The target is the DUF7296 domain-containing protein from Paracoccus sulfuroxidans.

Target sequence: MMFYTFNQNNTGGAFDLTEALTHFVIVEAESADEANAKLIALGGYFDGCSIGRDCWCCGDRWYPAREGEGSDAPEVYDRHPRDYDAGEYSKRWMPAGKEIVVHHEGKPAEWF

Starting nanobody, numbered sequentially along the chain: EVQLVESGGGLVQAGGSLRLSCVASGITFSLDTMAWYRQPPGNERDWVATIYKDVPVYADSVKGRFTVSRDNAKNTLYLQMNSLEPEDTATYYCWDYRERIWGQGTLVTVSS

Predicted complex (target, then binder):
Amino acid sequence: MMFYTFNQNNTGGAFDLTEALTHFVIVEAESADEANAKLIALGGYFDGCSIGRDCWCCGDRWYPAREGEGSDAPEVYDRHPRDYDAGEYSKRWMPAGKEIVVHHEGKPAEWF
Amino acid sequence: EVQLVESGGGLVQAGGSLRLSCVASGITFSLDTMAWYRQPPGNERDWVATIYKDVPVYADSVKGRFTVSRDNAKNTLYLQMNSLEPEDTATYYCWDYRERIWGQGTLVTVSS
């Protein structure tokens, strides 16, 4: 199992926030293809411009993970989510403790 | 107009098997990303499985018992349900992520 990070673009000037989807969404999976399927199951989507969900001028909200992009631990910009100060990221876009979500295999999700 | 029509539901004894079908009709499109949901009587609609391209992911409650597959030449999504339990009783719906549409549902009843 590896961890795959999806960095959501703020297409249209906002993030698409749910309990399962934050600015950075990390999923534990056996492969990039499985990670991509898991993001879809959580409410994400790919090819947003092509399917009419995202603006072509802003680009796709989500991009699929590629093989080789997995890490042994949850990471955002090469740091574990626990190592960031609360609200260190785009505070004006999200409530504190909703910047990063880690979806574990067989364990409850964690928010940072 | 795109429509999804589920079929194959019915009454089955616990331990039995059923195969559900979901036929897409209307504008030709890729069925790269589709899902099965189910709604038990008197409850909310629950996620069952998602297929992204050819990679399936399953809810924990159905792993090892249910298999999703598809036949793109027939615009059909399948759900093979084995080792059925009374808790699997529900109306089953297919969902197309691209068009964001539901089918009408097919009822599965599993008796003890």

All structures and binding outcomes described here are computed, and none has been measured.

The first variant combines Tyr52Asn in the binder's CDR2 with Tyr97Ile in CDR3. Tyr52 lies against target Asn36, Ala37, Ile40 and Phe46, while Tyr97 contacts Ile40 and hydrogen-bonds to its backbone. Predicted binding is greatly reduced, and the starting sequence remains the working design. No reliable pose emerges, plausibly because two rings that cover nonpolar surface are lost together.

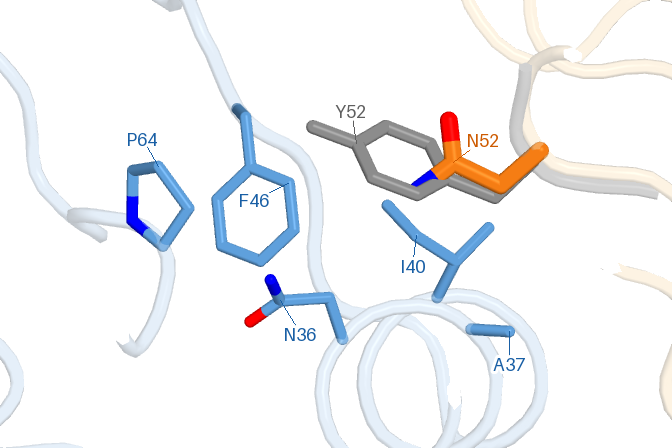
Tyr52Asn on the earlier pose near target Asn36, Ala37, Ile40 and Phe46, with the old side chain gray, the new one orange and target residues blue. Here and below, any dashes link polar atoms that lie close in one sampled model; the discussion ignores those that don't recur across predictions.

Thr33Phe changes a CDR1 residue touching target Ile40, and Arg100Gln changes a CDR3 residue lying against the like-charged target Arg53. The variant scores below the working design and is dropped. Phe33 still touches Ile40, and Gln100 contacts target Ile51 and hydrogen-bonds to its backbone. Binder Arg98 trades Ile51 for a salt bridge with target Asp47. These contacts do not explain the decline.

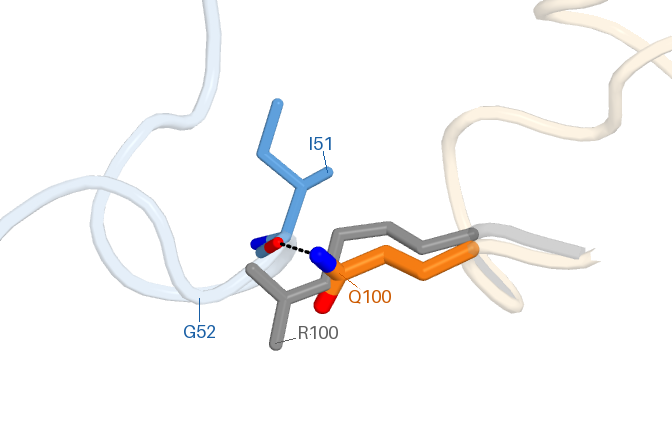
Arg100Gln near target Ile51 and Gly52, with the old binder laid onto the new pose.

Tyr52Asn is next paired with Val57Thr, at a CDR2 valine that rests on target Ala37 and Lys38. The pair is predicted to weaken binding sharply and is discarded. The binder cannot be placed with confidence, perhaps because both edits make a largely nonpolar contact more polar.

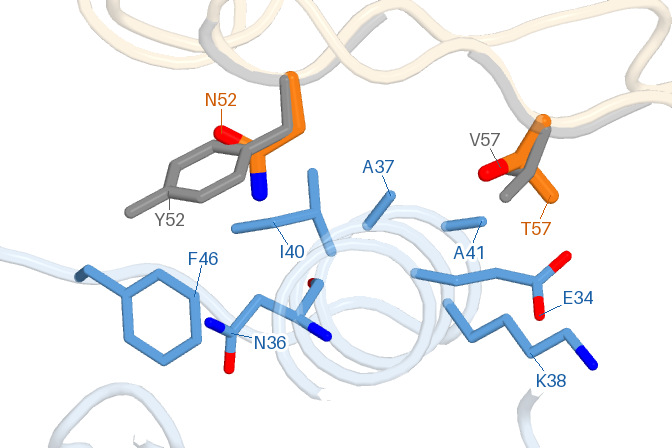
Tyr52Asn and Val57Thr on the earlier pose, near target Ala37, Lys38, Ile40 and Phe46.

Tyr52Phe removes the hydroxyl from the ring beside target Ile40 and Phe46, while Arg100Lys keeps a positive charge next to target Arg53. This variant scores far below the working design and is not kept. Conservative as both edits are, the pose becomes uncertain. The hydroxyl or arginine's flat guanidinium group may matter, but their effects cannot be separated.

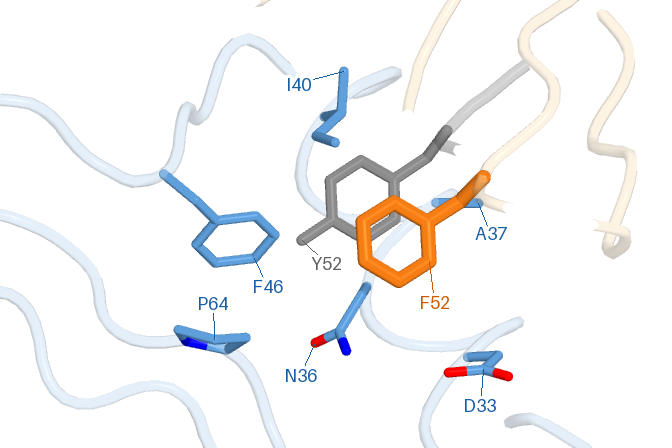
Tyr52Phe near target Asn36, Ala37, Ile40 and Phe46.

Phe29Ala in CDR1 and Asp54Thr in CDR2 alter residues with no consistent target contact. Predicted binding is improved, and the variant becomes the working design. Neither new residue engages the target, but binder Tyr52 now also reaches target Asp33. A shift in loop shape, or one less negative charge near an acidic stretch of the target, could be responsible.

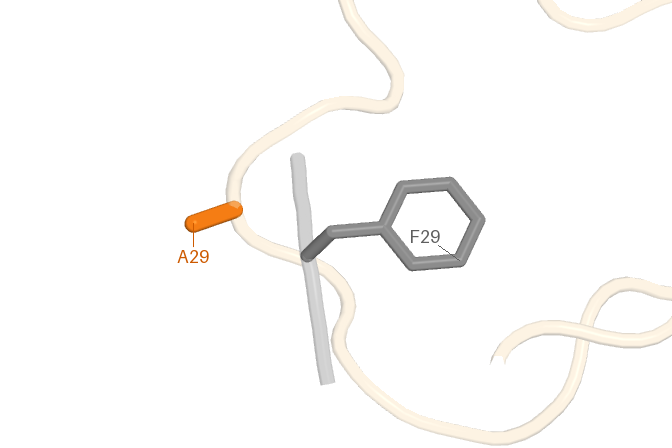
Phe29Ala, with no target residue close enough to be drawn.

Ser30Asn changes a CDR1 residue with no steady contact, and Arg98Gly removes a CDR3 side chain that leans on target Ile51. The combination is predicted to be deleterious and is set aside. Neither Asn30 nor Gly98 holds a contact. The lost packing and glycine's greater flexibility are possible causes.

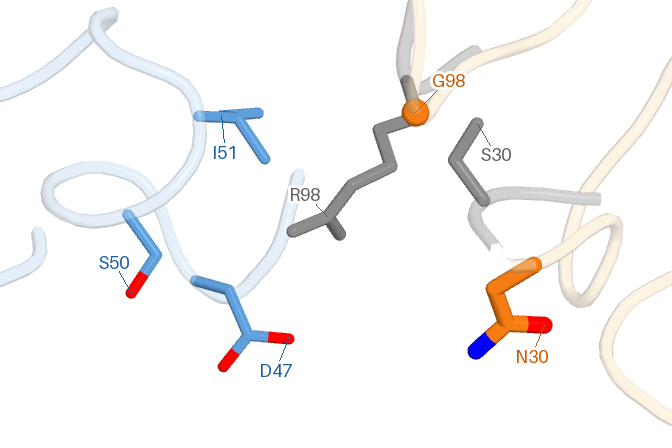
Arg98Gly and Ser30Asn, with target Asp47, Ser50 and Ile51.

In CDR2, Lys53Arg replaces a lysine that only grazes target Asp33, and Pro56Val replaces a proline with no stable contact. The edits are predicted to strengthen binding, and both enter the working design. Binder Arg53 forms a salt bridge with Asp33, while Val56 stays unengaged. Arginine's reach and multiple hydrogen-bond donors suit a carboxylate and probably contribute, though replacing the proline may also reshape the loop.

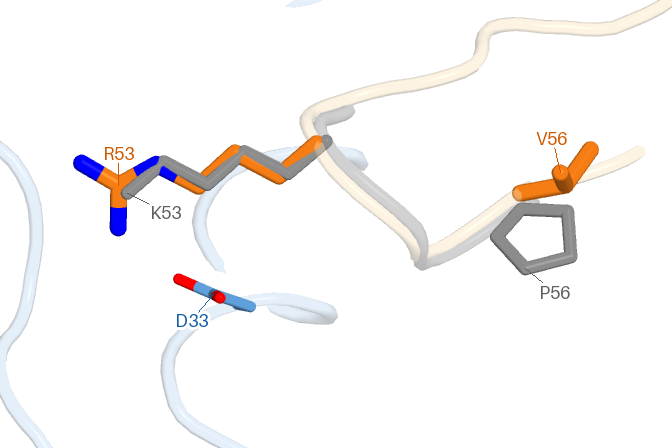
Lys53Arg and Pro56Val, with target Asp33.

Arg53Phe replaces the binder's partner for target Asp33. It comes with Tyr97Arg, at a tyrosine that now contacts target Ile40 and Tyr45 and hydrogen-bonds to the Phe46 backbone. Predicted binding is much reduced, so the working design stands. No dependable pose is found. Phenylalanine cannot form the salt bridge, and arginine likely fits poorly on the nonpolar surface around Ile40.

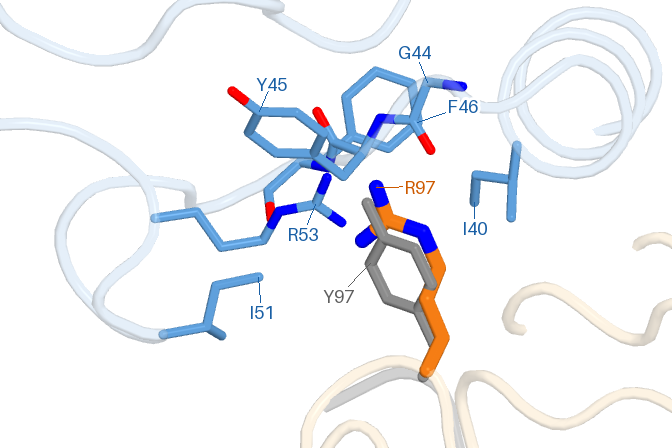
Tyr97Arg on the earlier pose, near target Ile40, Tyr45, Phe46 and Arg53.

Tyr52Leu and Tyr97Phe edit the two binder tyrosines that share target Ile40 and Phe46. The result scores well below the working design and is dropped. Its placement is unresolved, suggesting that hydrophobicity alone is insufficient: leucine lacks the flat ring, and phenylalanine has no side-chain hydrogen-bond donor.

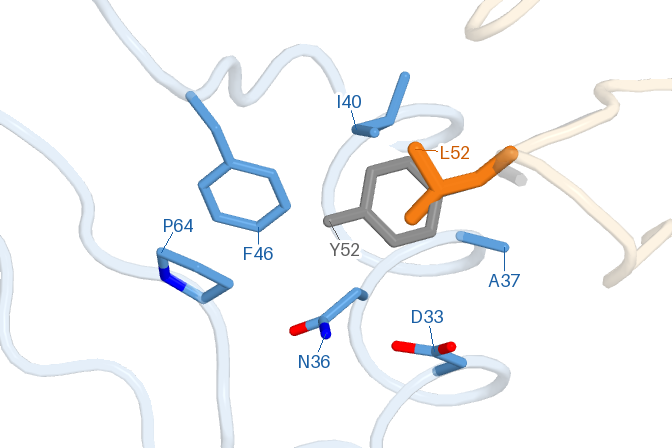
Tyr52Leu on the earlier pose, near target Asp33, Ala37, Ile40 and Phe46.

Arg53Ser and Tyr97Ser shorten the binder side chains that meet target Asp33 and the Ile40, Tyr45 and Phe46 patch, respectively. They are predicted to weaken binding and are not retained. Ser53 only brushes Asp33, Ser97 skims Ile40, Gly44 and Tyr45, and binder Tyr52 loses Ile40. Binder Thr50 gains target Ala37 and Val57 gains Glu34, while binder Asp60 approaches the like-charged target Glu105. Serine appears too short to replace either original residue.

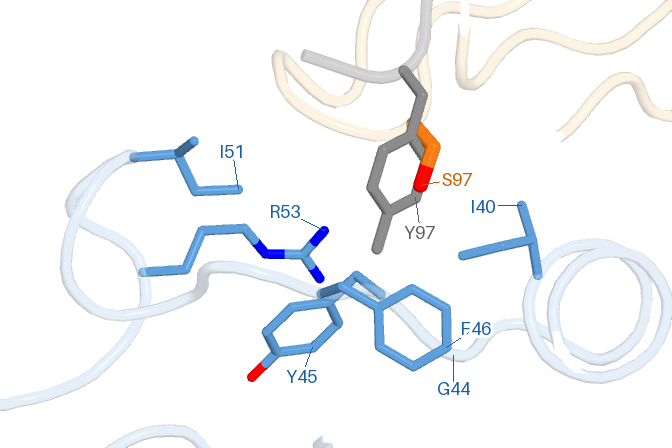
Tyr97Ser near target Ile40, Gly44, Tyr45 and Phe46.

Tyr52His alters the ring spanning target Asp33, Asn36, Ala37, Ile40 and Phe46, and Arg100Glu reverses the charge facing target Arg53. The variant is predicted to be strongly deleterious and is discarded. Glu100 does form a salt bridge with target Arg53, but His52 retains only Ala37 and Ile40. The smaller ring's lost coverage may outweigh the new charge pair.

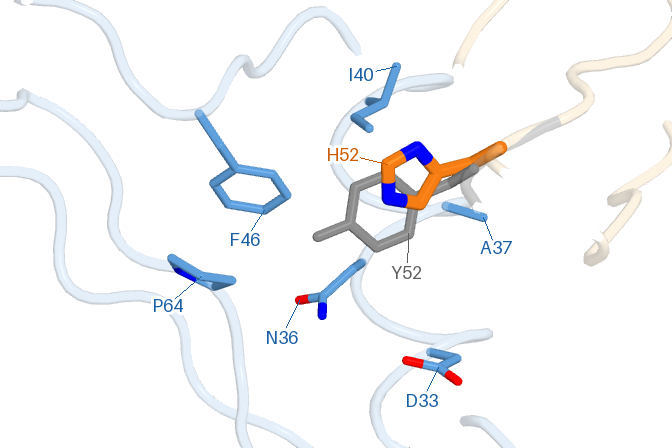
Tyr52His near target Asp33, Asn36, Ala37, Ile40 and Phe46.

Asp32Glu lengthens a CDR1 residue with no lasting contact, and Val55Ala trims a CDR2 residue resting on target Asp33 and Glu34. This variant scores above the working design and replaces it. Ala55 keeps both contacts, and Glu32 makes no steady one. A smaller side chain may sit more easily against the helix, although the contacts leave the gain unexplained.

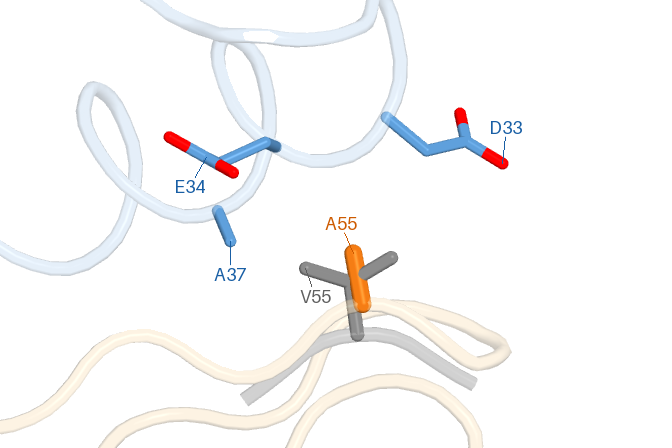
Val55Ala near target Asp33, Glu34 and Ala37.

Tyr52Ile and Arg100Ile put branched side chains in place of the tyrosine, now on target Asp33, Asn36, Ala37 and Phe46, and the arginine beside target Arg53. Predicted binding is severely reduced, and neither edit is kept. The pose is uncertain, possibly because isoleucine cannot span the surface the tyrosine covers.

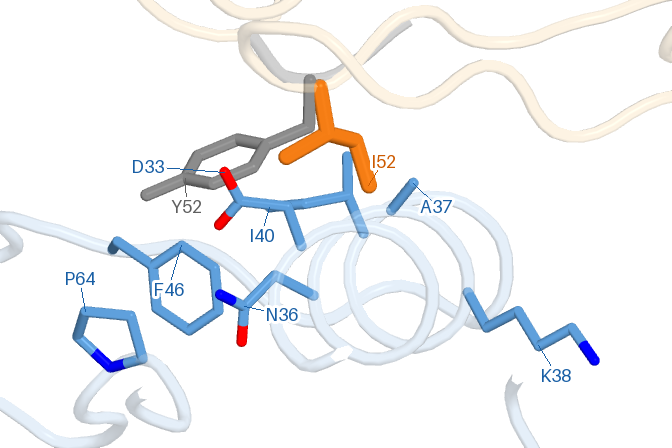
Tyr52Ile on the earlier pose, near target Asp33, Asn36, Ala37 and Phe46.

Ala55Phe enlarges the binder residue on target Asp33 and Glu34, while Val57Ala shrinks the one on Ala37 and Lys38. Together they are predicted to weaken binding greatly, and the working design is retained. No clear binding mode remains. The ring may crowd the acidic residues, and alanine may leave a gap over Ala37.

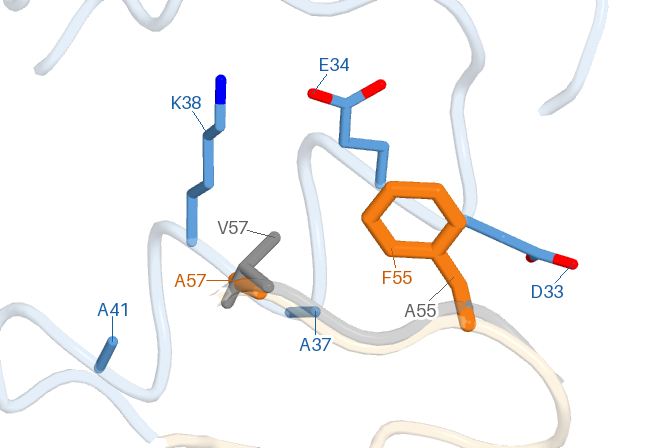
Ala55Phe and Val57Ala near target Asp33, Glu34, Ala37 and Lys38.

Tyr52Met replaces the ring over target Ala37 and Phe46, and Arg98Tyr replaces a binder arginine that now pairs with target Asp47. The variant scores far below the working design and is set aside. It has no trustworthy pose, which would fit the loss of both a rigid packing surface and a salt bridge.

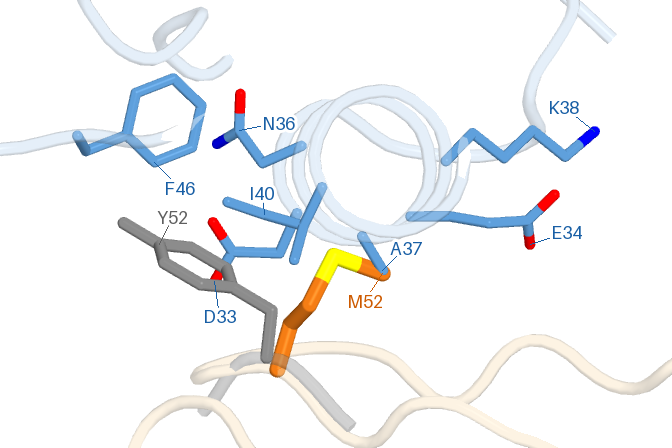
Tyr52Met on the earlier pose, near target Asp33, Asn36, Ala37 and Phe46.

Tyr52Val and Val57Glu change two binder residues that both rest on target Ala37. Predicted binding is heavily reduced, leaving the working design in place. The binder's position is unresolved. Valine probably covers too little surface, and glutamate, despite the nearby target Lys38, would bring a charge close to Ala37 and the acidic Glu34.

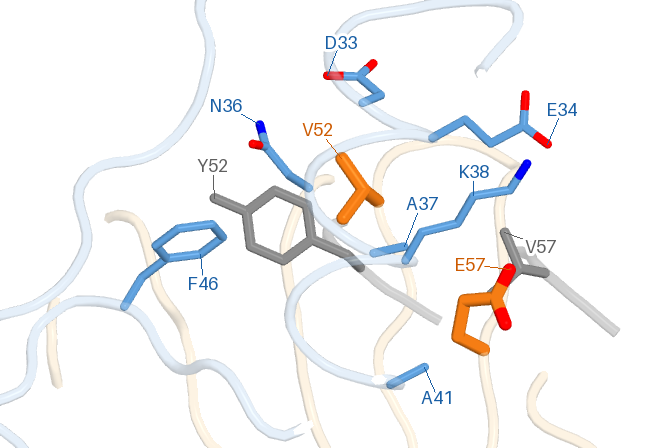
Tyr52Val and Val57Glu near target Glu34, Ala37, Lys38 and Phe46.

Thr50Ala shortens a CDR2 residue touching target Ile40, and Tyr52Trp enlarges the ring over Asn36, Ala37 and Phe46. The pair is predicted to be highly deleterious and is dropped. Again no pose is reliable. Tryptophan may be the wrong shape for this surface, and alanine may give up packing on Ile40.

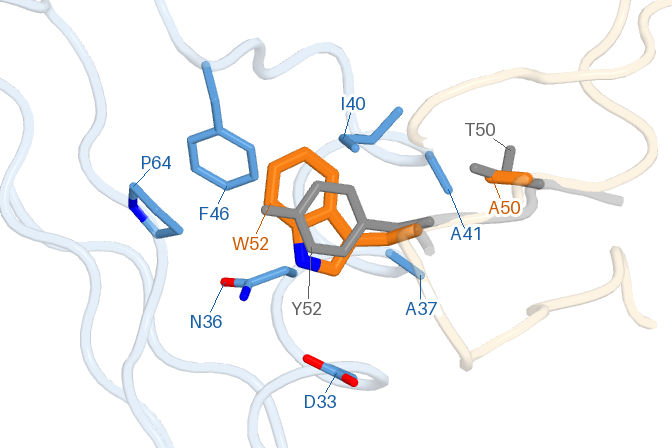
Tyr52Trp and Thr50Ala near target Asn36, Ala37, Ile40 and Phe46.

The best design overall carries Phe29Ala, Asp32Glu, Lys53Arg, Asp54Thr, Val55Ala and Pro56Val. Its predicted binding is far better than that of the starting nanobody, and its interface is modelled with confidence.

Final sequence: EVQLVESGGGLVQAGGSLRLSCVASGITASLETMAWYRQPPGNERDWVATIYRTAVVYADSVKGRFTVSRDNAKNTLYLQMNSLEPEDTATYYCWDYRERIWGQGTLVTVSS

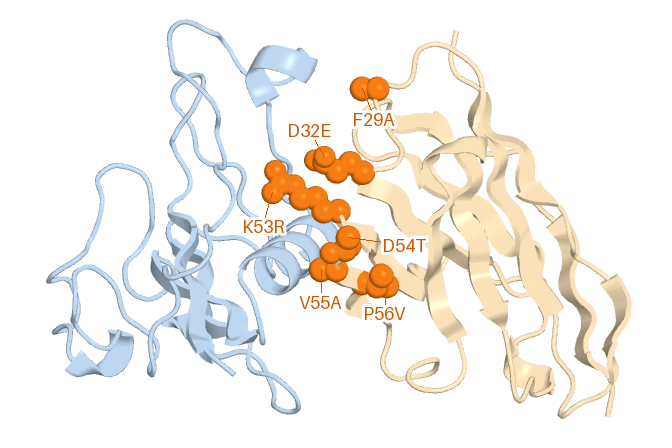
The final complex, with the target pale blue, the binder pale orange and side chains that differ from the start as orange spheres.

The predictions favor a binder that covers the target helix from Asp33 to Ala41, along with neighboring Phe46, using aromatic and compact side chains. Binder Tyr52 spans Asp33, Asn36, Ala37 and Phe46, while Tyr97, Thr33 and Thr50 gather on Ile40 and framework Trp47 covers Ala41. Every variant lacking either tyrosine scores lower, even with another aromatic in its place, although each also carries a second edit. A small residue at binder position 55 and valine at 57 appear to suit the rest of the helix.

Around this core, the favored design offers positive charges to the target's acids: binder Arg53 to Asp33, Arg98 to Asp47 and framework Lys63 to Glu105. Binder Arg100 remains beside target Arg53 despite their like charges, as no variant replacing it scores higher. Within the limits of paired edits, the predictions argue against replacing the tyrosines, removing Arg53 or Arg98, adding bulk at 55, or making 57 smaller or more polar. The gains instead come from CDR1 and CDR2 positions at or beyond the rim of the interface.